Engineer: The target is the ISPpu9 transposase, possibly just one domain of it: MAEAKSKLKIINPDAAGIDIGSTVHYVCVPEGRDKQHIQKFGCFTVDLHNLAKWLKKCQVRTVAMESTGVYWIPLFQILESYKFEVKLVNARHVKNVPGRKSDVQDCQWLQQLHSYGLLQGSFRPENLFKISER

The starting minibinder has 65 residues: PIIIETENYRFTIYFYRNEYGERAARVDVTTLSGEDVAVFIWTYRRSELREVLRKVVTVIELFNQ

Structure prediction before any mutation:
Amino acid sequence: MAEAKSKLKIINPDAAGIDIGSTVHYVCVPEGRDKQHIQKFGCFTVDLHNLAKWLKKCQVRTVAMESTGVYWIPLFQILESYKFEVKLVNARHVKNVPGRKSDVQDCQWLQQLHSYGLLQGSFRPENLFKISER
Amino acid sequence: PIIIETENYRFTIYFYRNEYGERAARVDVTTLSGEDVAVFIWTYRRSELREVLRKVVTVIELFNQ
Repeated sequence: MAEAKSKLKIINPDAAGIDIGSTVHYVCVPEGRDKQHIQKFGCFTVDLHNLAKWLKKCQVRTVAMESTGVYWIPLFQILESYKFEVKLVNARHVKNVPGRKSDVQDCQWLQQLHSYGLLQGSFRPENLFKISER
Repeated sequence: PIIIETENYRFTIYFYRNEYGERAARVDVTTLSGEDVAVFIWTYRRSELREVLRKVVTVIELFNQ
């Protein structure tokens, strides 16, 4: 009975959103790419590789995530090694809806905004501490 | 600022230069009673004004689907 009402133009159809946590990351891919289009992954290296492999399986090409704190850095490096485009979002330039929020809602919100082309990458890696071996 | 009201939301749109001298656009989304809902800020070059305006329209449409 409910009909899909979204008529907004999808700018990034293969977009994912990631809510970064200290122990787990929540990842949202476009609906239909997996029976469970929202999944959580641990923060160990093997978990981050499983995350990247799942994104590839879901045909994701571009990822949005917030660059708050330091917990995003290992995932960023792994995603770059898998050749994903990664958009690092500055919280000052996109404020989430106030009130109750969950990690699931946060990753869905990022995915939605990214798919509509509403996110701006606010800095390049040189604005952050460089973690690469060199 | 430019103010646009719809059935459920008020969009207050500012075009300004930020503290770094960059052109910026800000959209504040509030309920009609004034409760904060969301804020979007973009910086842009003069040549990107059309793209920024498209983003502003997209925000308005997002909250009215």

Where do they meet?

Analyst: The binder's fourth strand pairs with the target's backbone at H93 and K95, while its helix lies against target L8, W109, Y116 and L118. All structures and binding effects here are computed, with no experimental measurement behind them.

Engineer: Could V59I+E61P cost the binder some of its grip?

Analyst: Yes, the predicted grip loosens sharply, and no reliable pose emerges. In the binder's helix, V59 rests on target L118 and E61 on target L8. Proline lacks a backbone NH and may distort that helix, though isoleucine's bulk could also matter.

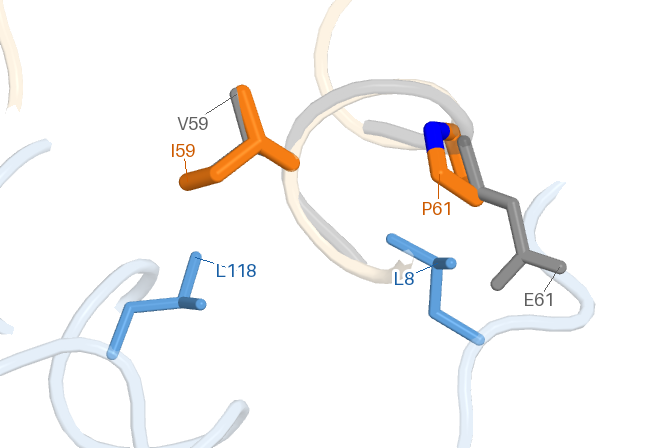
V59I+E61P overlaid on the earlier pose near target L8 and L118, with old side chains gray, new ones orange and target residues blue. Each close-up shows one of several predicted models, with close polar atoms joined by dashes; the text goes by what most predictions agree on, which may be fewer bonds.

Engineer: Does F40L+L62F disrupt association with the target?

Analyst: Yes, predicted association is badly disrupted, with no dependable pose. Originally F40 meets target L113, and L62 nestles among target L8, W109, Q112 and Y116. Both edits stay hydrophobic, so shape may be the problem.

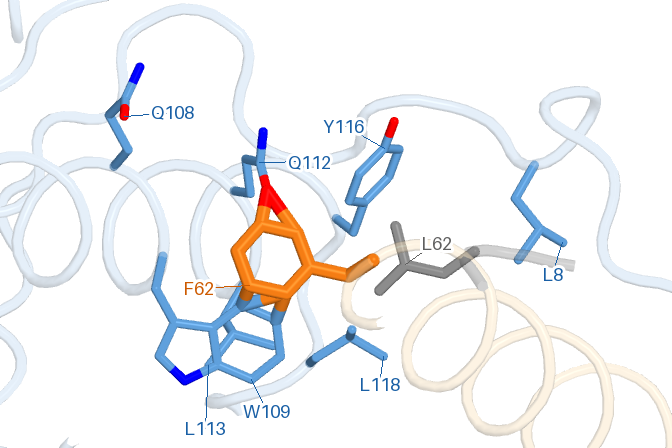
L62F with target L8, W109, Q112 and Y116.

Engineer: Is V39F+I41K stronger or weaker than the best design so far?

Analyst: Much weaker by prediction, and its placement is uncertain. V39 and I41 make the backbone hydrogen bonds to target K95 and H93. Lysine might be unwelcome beside this basic stretch, but the edits can't be separated.

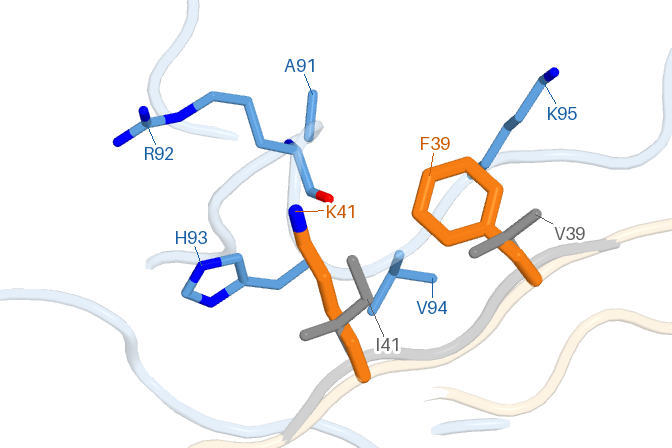
V39F+I41K overlaid on the earlier pose beside target R92, H93 and K95.

Engineer: Does V37A+E61D improve affinity?

Analyst: Yes, predicted affinity improves, making this the best design so far. V37 only grazes the target, whereas A37 forms a backbone hydrogen bond with target V97, perhaps because a smaller side chain lets the strand approach. D61 keeps the contact with target L8, and binder W42 gains one with target Q120. Both edits carry forward, sharing the credit.

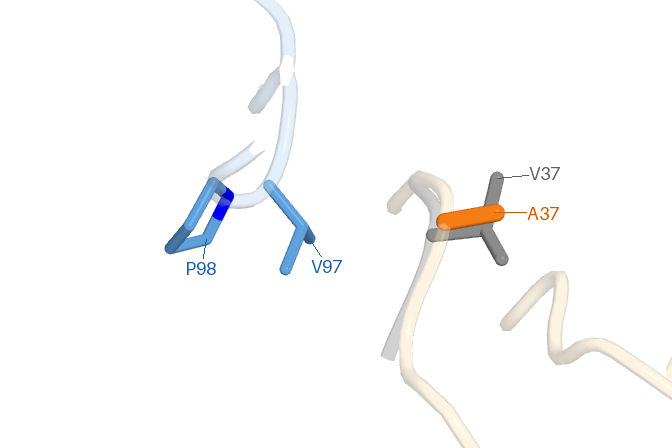
V37A with target V97 and P98.

Engineer: Could V39Q+D61L cost it some grip?

Analyst: Yes, the modelled grip is far looser. L61 still touches target L8, but the pose shifts and Q39 loses the backbone bond to target K95. Hydrogen bonds from I41 to target H93 and T43 to target Q120 also vanish, suggesting the strand pairing has slipped.

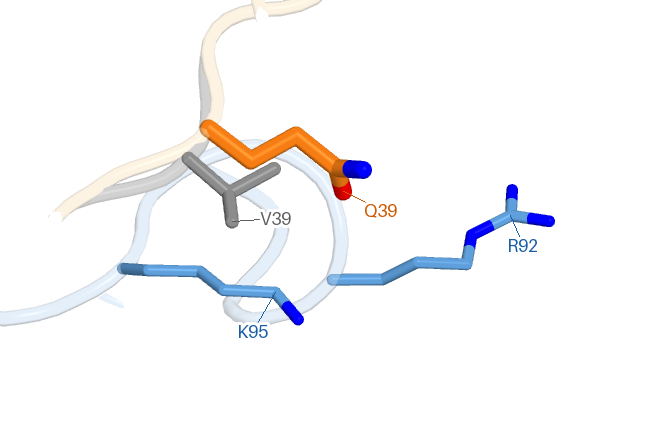
V39Q with target R92 and K95.

Engineer: Does R23L+V39R disrupt association?

Analyst: Yes, severely in the prediction, which finds no convincing pose. Binder R23 has no consistent target contact to lose, though it could support the fold. Arginine at 39 would put positive charge near target K95, a plausible source of repulsion.

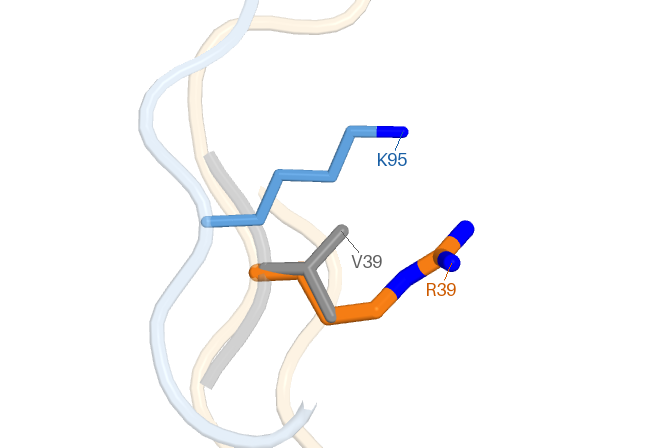
V39R overlaid on the earlier pose near target K95.

Engineer: Which describes L62R+F63W, a stronger binder or a weaker one?

Analyst: A far weaker one, as computed, without a trustworthy pose. L62 and F63 both lean on target W109. Arginine brings charge into a hydrophobic patch and tryptophan needs more room, so either could spoil the fit.

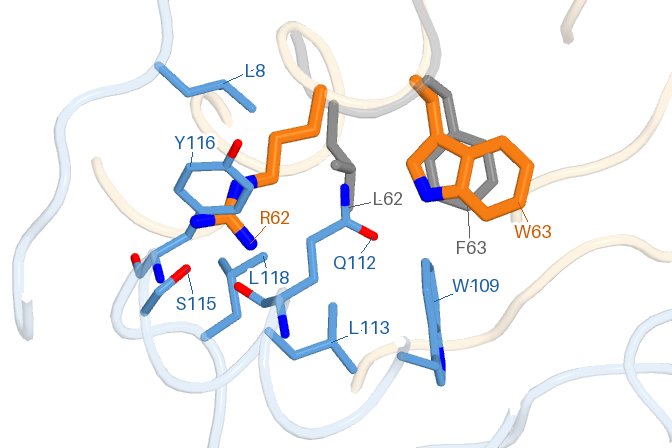
L62R+F63W overlaid on the earlier pose near target L8, W109 and Y116.

Engineer: Does affinity improve with V39E+L62F?

Analyst: No, predicted affinity drops steeply. F62 keeps leucine's neighbours, but E39 loses the backbone bond to target K95, and A37 loses its bond to target V97. Binder F40 trades target W109 for L118. Opposite charge near K95 evidently doesn't secure the pairing in this variant.

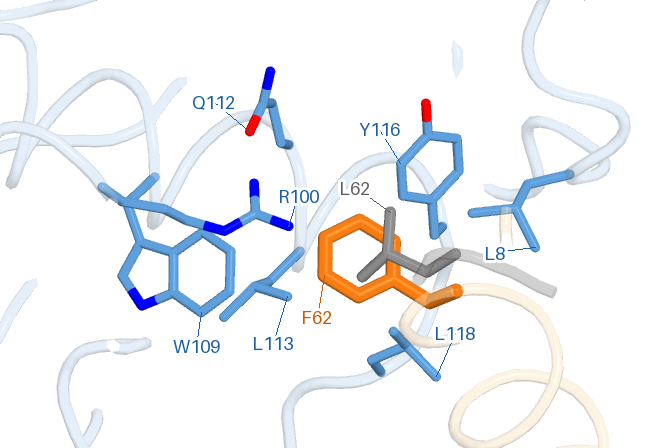
L62F amid target L8, W109, Y116 and L118.

Engineer: Could F11H+V39W loosen the grip?

Analyst: No, the predicted grip tightens, and both edits join the best design so far. W39 keeps valine's backbone bond to target K95, adds a hydrogen bond to the backbone of target R92, and lies against K95 and V97. Binder F40 also reaches target V94. Tryptophan's broad ring and NH suit these roles and probably explain the gain. Position 11 has no lasting target contact before or after, though an indirect effect is possible.

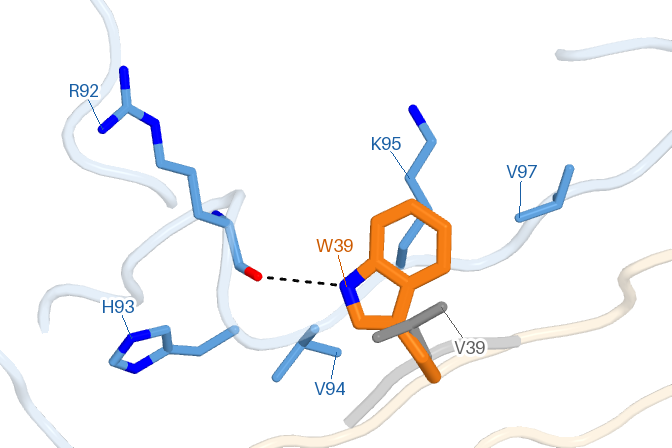
V39W with target R92, K95 and V97.

Engineer: Does D36W+A38S disrupt association?

Analyst: Yes, modelled association weakens. Serine adds a hydrogen bond to the backbone of target K95, which alanine only brushes. But W36, in a loop, largely gives up aspartate's contact with target V97, and W39 loses V97 too. Those losses may outweigh the new bond.

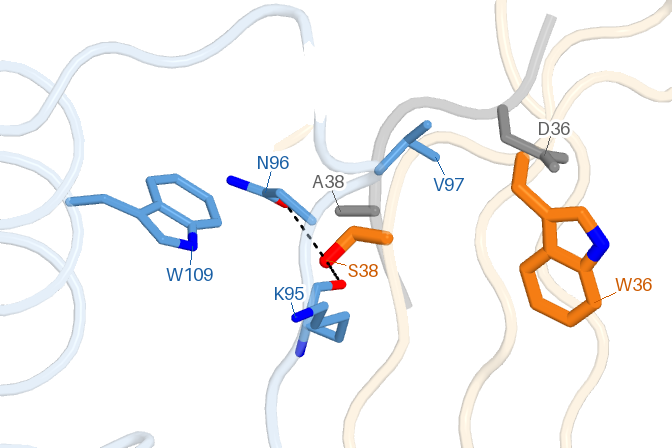
D36W+A38S with target K95, N96 and V97.

Engineer: Is A37V+W39E a stronger binder or a weaker one?

Analyst: Weaker, by prediction. V37 touches target P98 instead of bonding to V97, and E39 keeps neither tryptophan's hydrogen bonds nor its packing. I41 also loses its bond to target H93. A new salt bridge from binder E22 to target R124 apparently can't compensate.

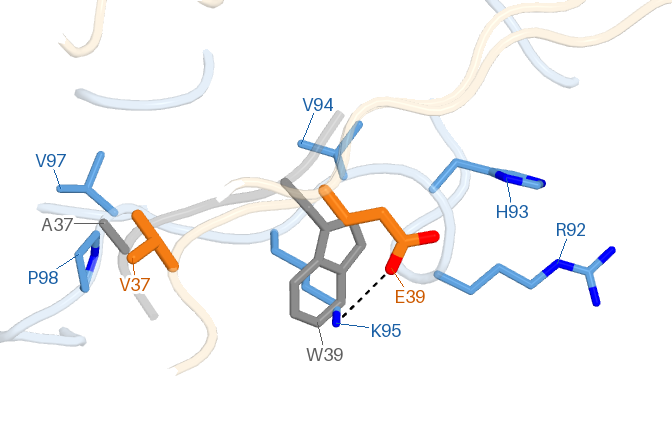
A37V+W39E with target R92, K95, V97 and P98.

Engineer: Does I41L+F63V raise affinity?

Analyst: No, computed affinity falls a long way. L41 loses target H93, V63 no longer holds target W109, and A37 and W39 both release target V97. Leucine favors strands less than isoleucine, and valine is much shorter than phenylalanine, so strand and helix may both suffer.

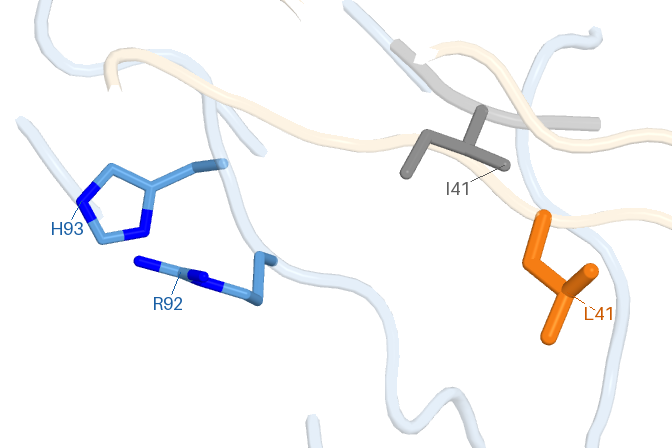
I41L with target R92 and H93.

Engineer: Could W39T+R54E cost the binder grip?

Analyst: Yes, a great deal in the prediction. T39 merely skims target H93 and V94, losing tryptophan's bonds and packing. E54 drops arginine's hydrogen bond to the backbone of target G117, plausibly because glutamate can't donate one. Binder K55 picks up G117, but the variant still falls well short.

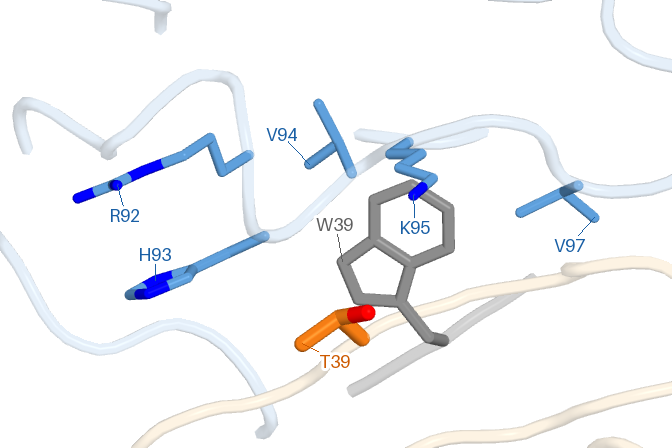
W39T with target R92, H93, V94 and K95.

Engineer: Is association disrupted by A38S+K55R?

Analyst: No, predicted association is about unchanged, and the edits aren't kept. S38 again bonds to the backbone of target K95. R55 retains lysine's contact with target L118 and bonds to the backbone of G117, while R54 gains a bond to that of target Y116. The contacts don't explain why this brings no benefit. It does hint that D36W was the costlier partner of A38S earlier.

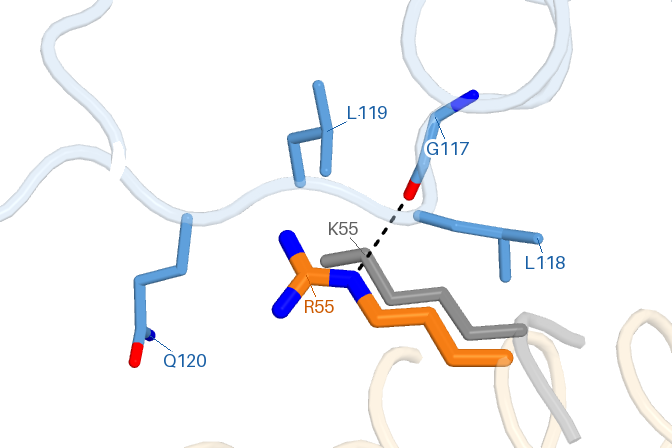
K55R with target G117 and L118.

Engineer: Stronger or weaker with K55A+T58Q?

Analyst: Far weaker in the prediction, with no settled pose. K55 and T58 both contact target L118. Alanine removes lysine's long hydrocarbon stem, and glutamine replaces a compact side chain with a flexible polar one, so the cover over L118 may be lost.

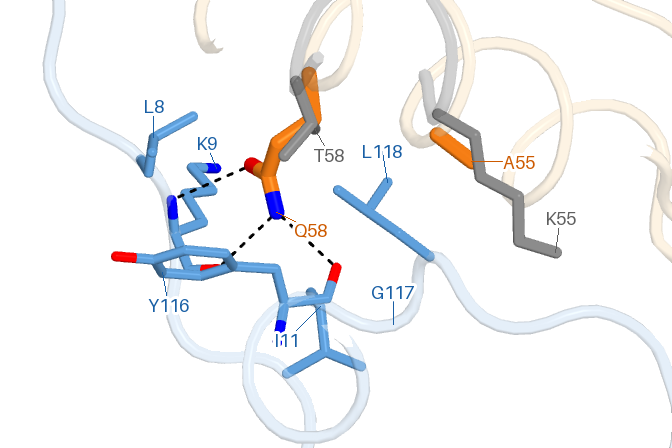
K55A+T58Q with target Y116, G117 and L118.

Engineer: Does R54I+L62M improve affinity?

Analyst: No, predicted affinity drops heavily. Isoleucine can't make arginine's side-chain bond to target G117. M62 leaves target L8, keeps W109 and Y116, and reaches Q112, L113 and L118. Meanwhile A37 and W39 lose target V97, so the helix's new contacts may come at the strand's expense.

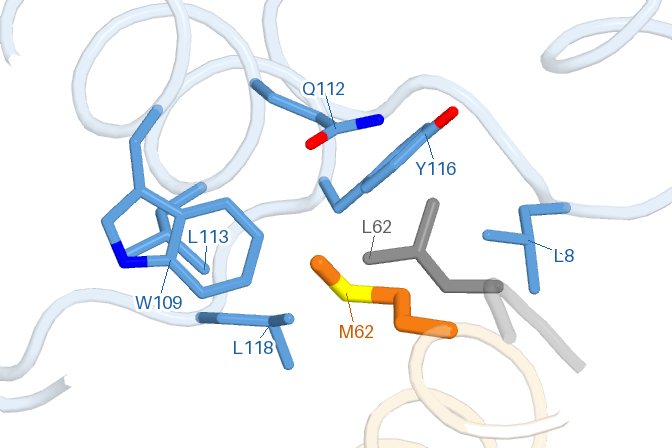
L62M with target L8, W109, L113, Y116 and L118.

Engineer: Which design is best overall?

Analyst: The one carrying F11H+V37A+V39W+E61D, with a confidently modelled interface and far better predicted binding than the start: PIIIETENYRHTIYFYRNEYGERAARVDVTTLSGEDAAWFIWTYRRSELREVLRKVVTVIDLFNQ

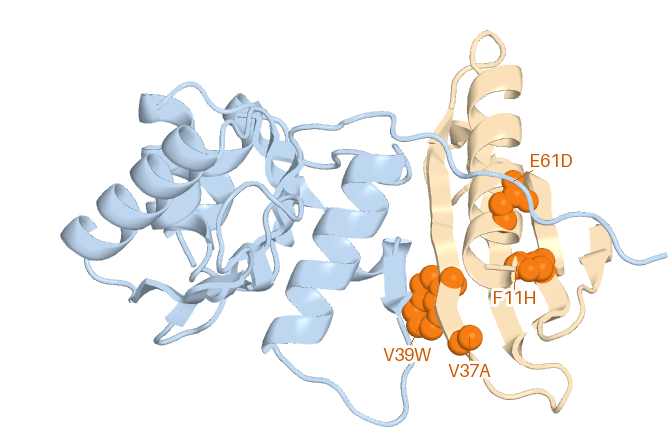
The final complex, with the target pale blue, the binder pale orange and side chains that differ from the start as orange spheres.

Engineer: So what does this target want from a binder?

Analyst: The predictions favor a strand whose backbone pairs with target H93, K95 and V97. On the binder, that goes with small A37, tryptophan at 39 for packing and hydrogen bonding, and β-branched I41. D36 and F40 add packing, while W42 and T43 bond to target L118 and Q120.

They also favor a closely fitted helix: L62 and F63 against target W109, a long side chain at 55 joining T58 and V59 over target L118, and R54 and D61 hydrogen bonding to target G117 and S6.

They disfavor variants with proline in the helix, charged or small polar residues at 39, or replacements for L62, even hydrophobic ones. Extra hydrogen bonds alone don't ensure a predicted gain. Because the edits come in pairs, these single-position preferences remain inferences.